The target is the signal recognition particle 19 kDa protein from Ignisphaera.

Target sequence: MSKEVREREYVVWPQYFDCDLSRKYGRKVSRELCVSKPSIKEIELACLELGFECRVNDSKLYPRSWFVTRGCVYIRCNTSKSSLLKLLAKKLQEIRQKRGAK

Starting nanobody, numbered sequentially along the chain: DVQLVESGGGLVQPGGSLRLSCAYSGSISGNIRVDWYRQAPGKERELVAGIVILIDTGADSTNYADSVKGRFTISRDSAKNTVYLQMNSLKPEDTAVYYCNARARVGNWLRKYWGQGTQVTVSS

Co-folded model of the target and the binder:
């Protein structure tokens, strides 16, 4: 297993970015960086635009707020999880702005 | 999986033009991003231009490296599953092997796929 750069696979849940959740229920980004009711489809699009490989599991349940949404995305990257979440959060907001302008 | 075939490389004089093609095939089940990278001898592979194609809307989002803005144009023909790189006003420093890279979903996996590359040589 030879890597030029250390890549990790992180489990990324939609709840991490959800403005409608408190941190207790899974939000991991500040309210300035969140979006309402993010989806795994949007996270996958963010991965596509950011250039990350990822895989989707649309049936897995987040323990603290499973009732909000389903699924998670496993994302490969060479940064820390906190840096990844900031990049994803900003990209999700960008995606929403493009949709909102319609 | 996904297969990529590049074409259109060659030898051209400074100031000339070339159009590269990247034909992609496979069981793609969603949005696709296709990038052109290039690698000159002794240098790292660098992103030149990219296009994200949204299957639901047909909308495209493009991006370019600063060194090629205004000279290169990325485009696509969805009927042919092909992405093009129109390269105008070519300079000797554009000499490189150009690689097509696709990021596409097959099943539950969004993965990277690489072509074999096509040589572009710009010399007087």
């Amino acid at each position: 297993m030879s890597k030029e750069v250390r890549e990790r696979e992180y489990v990324v849940w939609p709840q991490y970015f959800d403005c409608d959740l408190s941190r207790k229920y899974g939000r991991k980004v500040s309210r300035e960086l969140c979006v309402s009711k993010p989806s795994i489809k949007e996270i996958e699009l963010a991965c596509l635009e950011l250039g990350f490989e990822c895989r989707v599991n649309d049936s897995k349940l987040y323990p603290r707020s499973w009732f909000v949404t389903r699924g998670c995305v496993y994302i490969r990257c060479n940064t820390s999880k906190s840096s990844l979440l900031k990049l994803l959060a900003k990209k999700l907001q960008e995606i929403r702005q493009k949709r909102g302008a319609k | 999986d996904v297969q990529l075939v590049e074409s259109g490389g060659g030898l051209v004089q400074p100031g000339g033009s070339l159009r590269l093609s990247c034909a992609y095939s496979g069981s793609i089940s969603g949005n696709i991003r296709v990038d052109w990278y290039r690698q000159a001898p002794g240098k790292e592979r660098e992103l030149v231009a990219g296009i994200v194609i949204l299957i639901d809307t047909g909308a495209d989002s493009t991006n370019y490296a600063d060194s090629v803005k205004g000279r290169f144009t990325i485009s696509r023909d969805s009927a042919k599953n092909t992405v093009y790189l129109q390269m105008n006003s070519l300079k000797p420093e554009d000499t490189a092997v150009y690689y097509c890279n696709a990021r596409a979903r097959v099943g539950n996996w969004l993965r990277k796929y690489w072509g074999q590359g096509t040589q572009v040589t710009v010399s007087s």

Every structure here, and every verdict on whether a swap helps binding, is computed rather than measured.

## Step 1: Position 108

Problem: The binder's N108, in CDR3, makes a backbone hydrogen bond with target V56. What does N to D at position 108 do?

Solution: Predicted binding is stronger, and this becomes the baseline, the design to beat. D108 keeps the bond and meets target R55, whose positive charge probably suits it. The binder's W109 also gains contact with target C54 and R76.

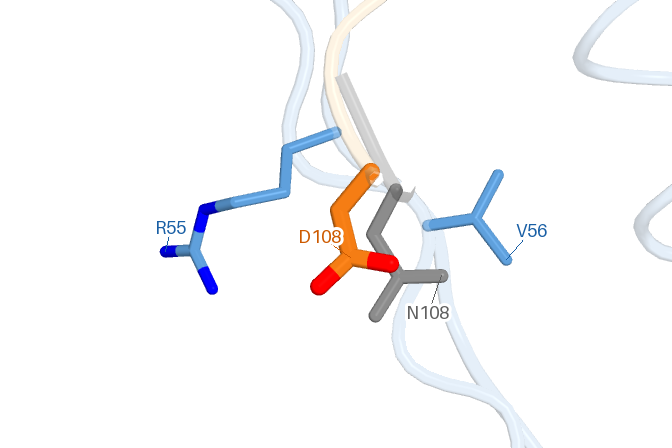
N to D at position 108 beside R55 and V56, with the old side chain gray, the new one orange and target residues blue. The close-ups each come from a single predicted structure, whose polar contacts are dashed; the text goes by what most predictions agree on, which may be fewer bonds.

## Step 2: Position 52

Problem: The binder's V52, in CDR2, only grazes target L45, L48 and E49. How does V to F at position 52 fare?

Solution: It is predicted to bind worse, so valine stays. The ring reaches those residues, but the binder's R33 loses its hydrogen bond to target E49, and its L54 leaves target L45. The bulk may displace neighbors.

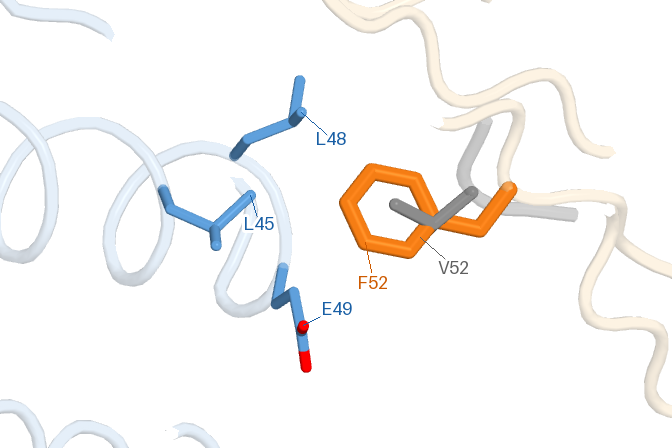
V to F at position 52, near target L45, L48 and E49.

## Step 3: Position 109

Problem: The binder's W109 lies against target C54, R55 and R76. What about W to Y at position 109?

Solution: Predicted binding is about the same, and the baseline keeps tryptophan. Tyrosine retains only R55, suggesting that the other contacts add little.

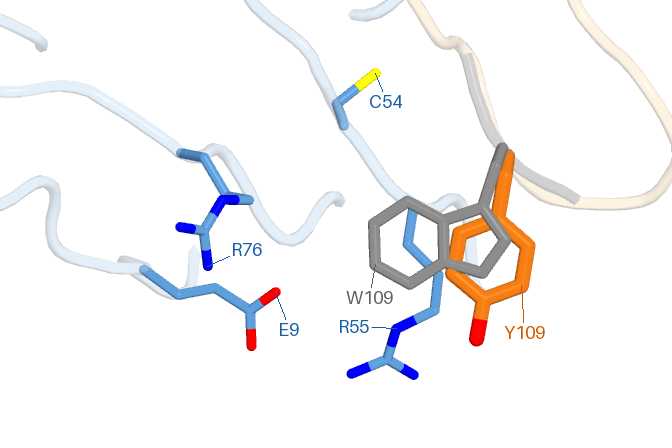
W to Y at position 109, with target C54, R55 and R76.

## Step 4: Position 110

Problem: The binder's L110 nestles against target C47, L48 and C54, and hydrogen-bonds to C54 backbone to backbone. What follows from L to F at position 110?

Solution: This is a far poorer predicted binder and is dropped. The complex cannot be modelled reliably, so crowding by the ring is only a guess.

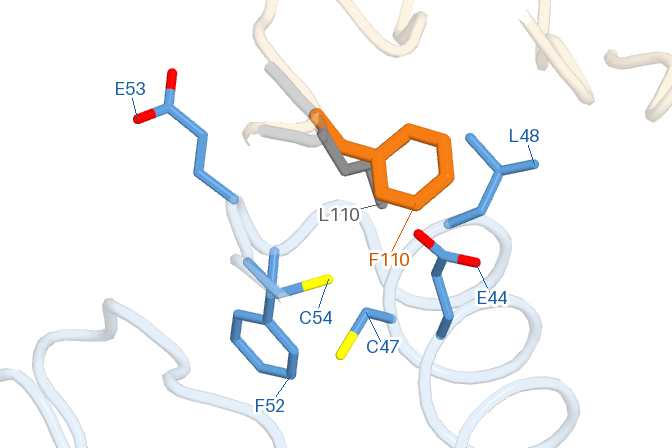
L to F at position 110, by target C47, L48 and C54.

## Step 5: Position 52

Problem: The binder's V52 still just brushes target L45, L48 and E49. How does V to I at position 52 compare?

Solution: The predicted effect is positive, and the swap joins the baseline. Isoleucine rests against target E49. Its extra carbon probably fills a small gap without the disruption seen with phenylalanine.

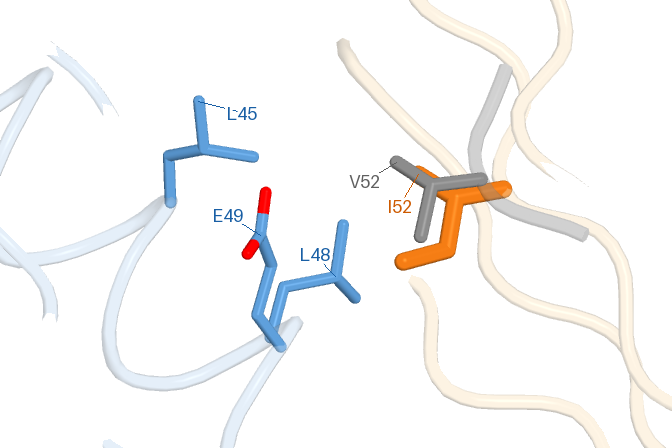
V to I at position 52, near target L45, L48 and E49.

## Step 6: Position 111

Problem: The binder's R111 leans on target E53. What happens with R to H at position 111?

Solution: Predicted binding is weaker, so arginine stays. Histidine hydrogen-bonds to E53, but it is shorter and mostly neutral, which may suit an acidic partner less well.

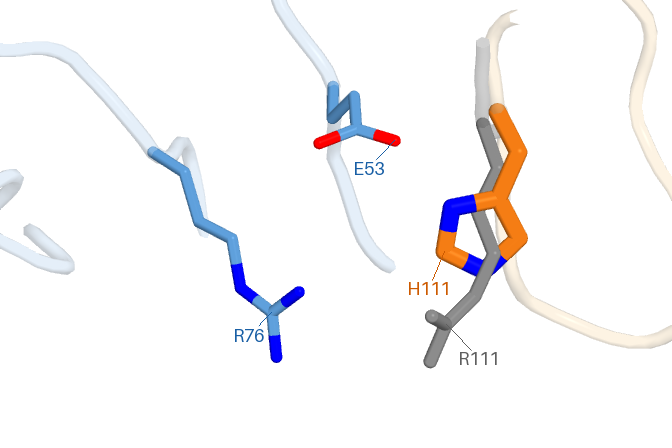
R to H at position 111, with target E53 and R76.

## Step 7: Position 105

Problem: The binder's R105 touches target E44 and V56, forming a salt bridge with E44. What does R to N at position 105 do?

Solution: The variant is expected to be a much weaker binder and is discarded. Asparagine offers just a hydrogen bond to E44, and the lost charge and reach are the likely cost.

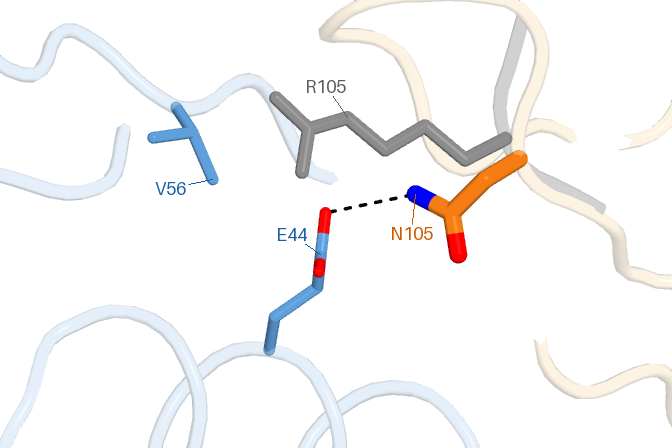
R to N at position 105, beside target E44 and V56.

## Step 8: Position 110

Problem: The binder's L110 still sits against target C47, L48 and C54. With isoleucine now at binder position 52, how does L to F at position 110 fare?

Solution: Again it is predicted to bind far worse, and leucine stays. No trustworthy structure emerges to show why.

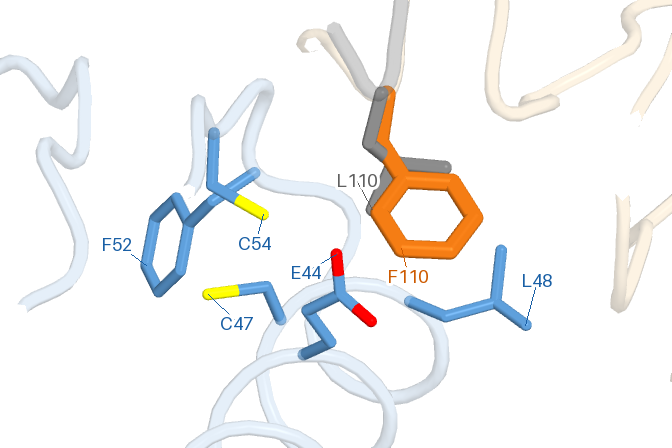
L to F at position 110, among target E44, C47, L48 and C54.

## Step 9: Position 110

Problem: The binder's L110 covers the same target patch of C47, L48 and C54. What about L to Y at position 110?

Solution: The predicted effect is strongly negative, leaving the baseline unchanged. Tyrosine keeps the backbone bond but trades target C47 for E44. The binder's D108 loses its bond to target V56, and its R105 lies less snugly against target E44, so the ring probably distorts the loop.

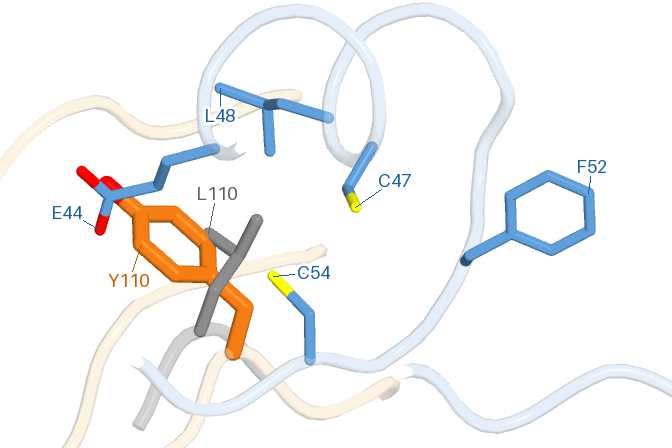
L to Y at position 110, by target E44, C47, L48 and C54.

## Step 10: Position 110

Problem: Isoleucine is the same size as the binder's L110, which contacts target C47, L48 and C54. What does L to I at position 110 do?

Solution: Predicted binding is much weaker, and the swap is rejected. Like tyrosine, isoleucine exchanges target C47 for E44, and the bond between binder D108 and target V56 disappears. Isoleucine branches nearer the backbone, so shape seems to matter as well as size.

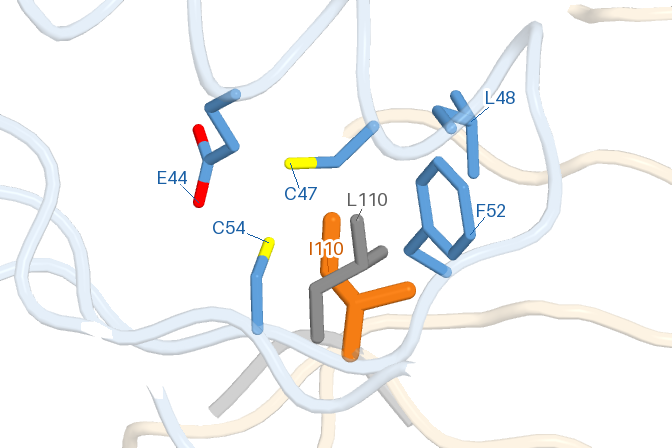
L to I at position 110, by target E44, C47, L48 and C54.

## Step 11: Position 110

Problem: The binder's L110 has nonpolar partners in target C47, L48 and C54. How does L to K at position 110 turn out?

Solution: It gives a far poorer predicted binder, which is set aside. Its placement on the target is too uncertain to interpret, though burying a charge here would plausibly be costly.

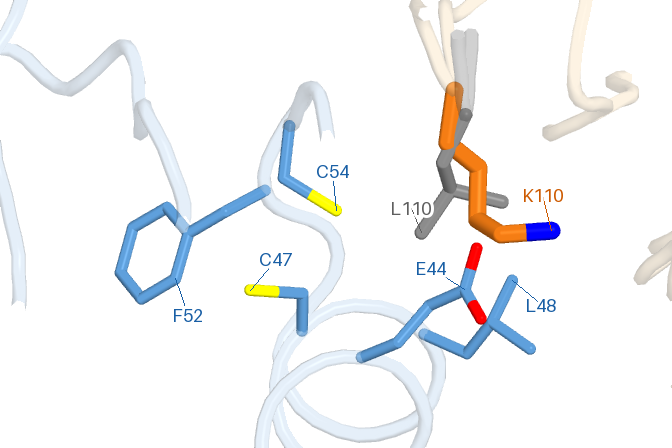
L to K at position 110, near target C47, L48 and C54.

## Step 12: Position 103

Problem: The binder's R103, in CDR3, rests on target G51. What comes of R to M at position 103?

Solution: The design is predicted to bind far better and becomes the baseline. Methionine keeps G51 and adds target L48 and F52, while the binder's K112 settles closer against G51. A flexible, uncharged chain probably suits this nonpolar surface better than arginine does.

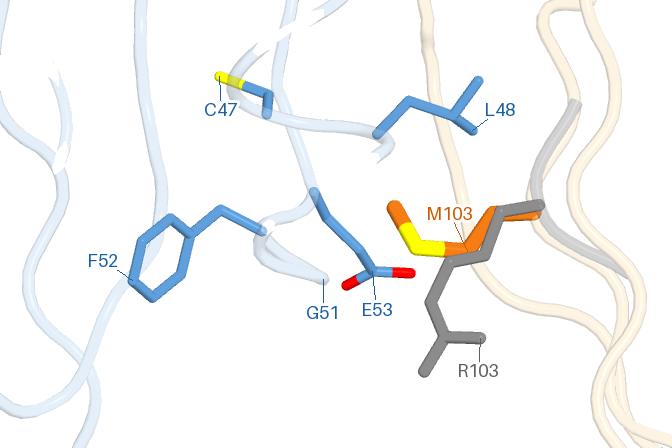
R to M at position 103, with target L48, G51 and F52.

## Step 13: Position 105

Problem: The binder's R105 still forms its salt bridge with target E44 and touches target V56. What about R to Y at position 105?

Solution: The predicted effect is negative, so arginine is retained. Tyrosine lies against E44 but misses V56, and the binder's L54 and R111 lose contacts too. As with asparagine, the missing positive charge is a likely cause.

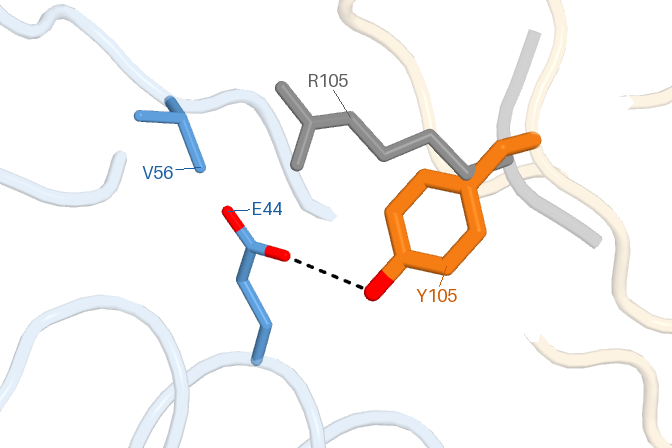
R to Y at position 105, beside target E44 and V56.

## Step 14: Position 33

Problem: The binder's R33, in CDR1, touches target L48 and hydrogen-bonds to the backbone of L48 and E49. What does R to T at position 33 do?

Solution: This is expected to be a weaker binder, and the baseline stands. Threonine still touches L48 but loses the hydrogen bonds, probably because it cannot reach the backbone at the end of this helix.

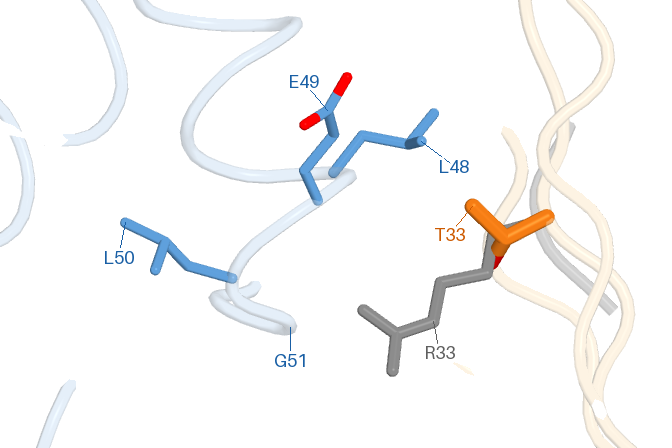
R to T at position 33, near target L48 and E49.

## Step 15: Position 112

Problem: The binder's K112 contacts target G51 and E53, hydrogen-bonding to G51's backbone and, through its own backbone, to E53. How does K to H at position 112 fare?

Solution: Predicted binding is essentially unchanged, and lysine stays. Histidine preserves the hydrogen bonds, which may matter more here than charge.

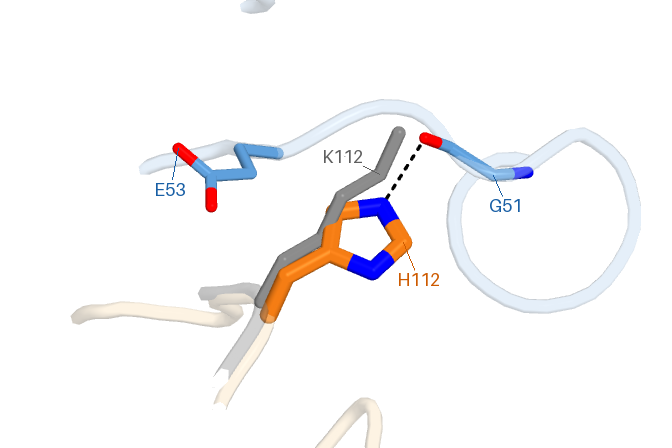
K to H at position 112, with target G51 and E53.

## Step 16: Position 31

Problem: The binder's N31, in CDR1, skims target L45 and L48. What happens with N to L at position 31?

Solution: Predicted binding is far weaker, and the swap is not kept. Leucine presses against L48, but the binder's L54 leaves target L45, and its R105 loses close contact with target E44 and V56. The new side chain may wedge these neighbors aside.

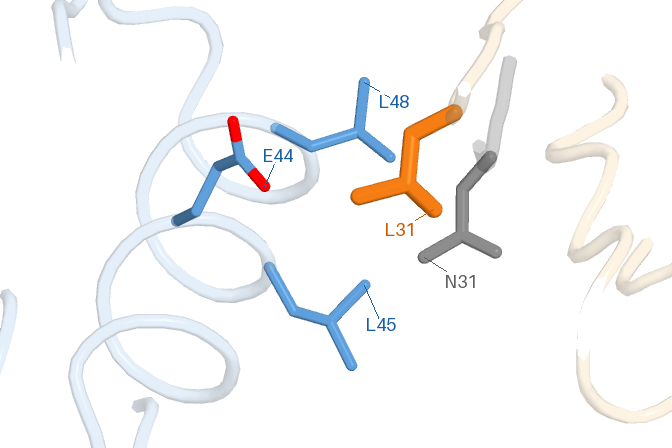
N to L at position 31, by target E44, L45 and L48.

## What this target wants

The best design carries N to D at position 108, V to I at position 52 and R to M at position 103. It is predicted to bind far better than the starting nanobody, with a confidently modelled interface.

Final sequence: DVQLVESGGGLVQPGGSLRLSCAYSGSISGNIRVDWYRQAPGKERELVAGIIILIDTGADSTNYADSVKGRFTISRDSAKNTVYLQMNSLKPEDTAVYYCNAMARVGDWLRKYWGQGTQVTVSS

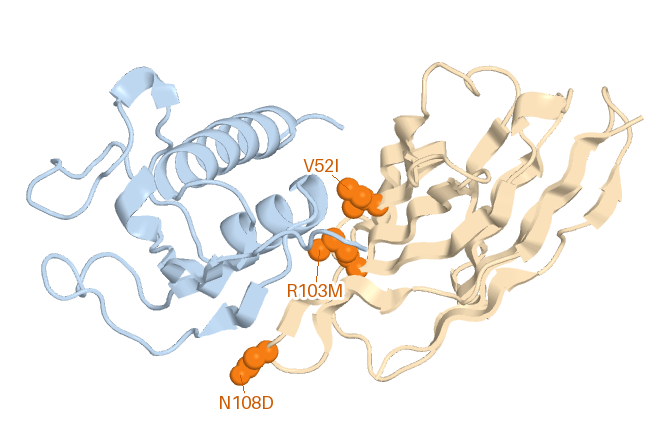
The final complex, with the target pale blue, the binder pale orange and the changed side chains as orange spheres.

The predictions favor well-fitted nonpolar side chains around the target's L48. Binder position 110 wants leucine, since aromatic, charged and even isoleucine replacements all fare badly. Position 103 prefers methionine, spanning target L48, G51 and F52, and position 52 prefers isoleucine against target E49.

Around that core, the models favor arginine at binder position 105 for target E44, at 111 for target E53 and at 33 for the helix backbone. Aspartate suits binder position 108, near target R55. The backbone bonds from CDR3 to target C54 and V56 appear worth preserving, while binder positions 109 and 112 tolerate tyrosine and histidine, respectively.

The predictions argue against giving up those arginines, and against forcing in new contacts at the expense of neighbors, as phenylalanine at binder position 52 and leucine at 31 seem to do.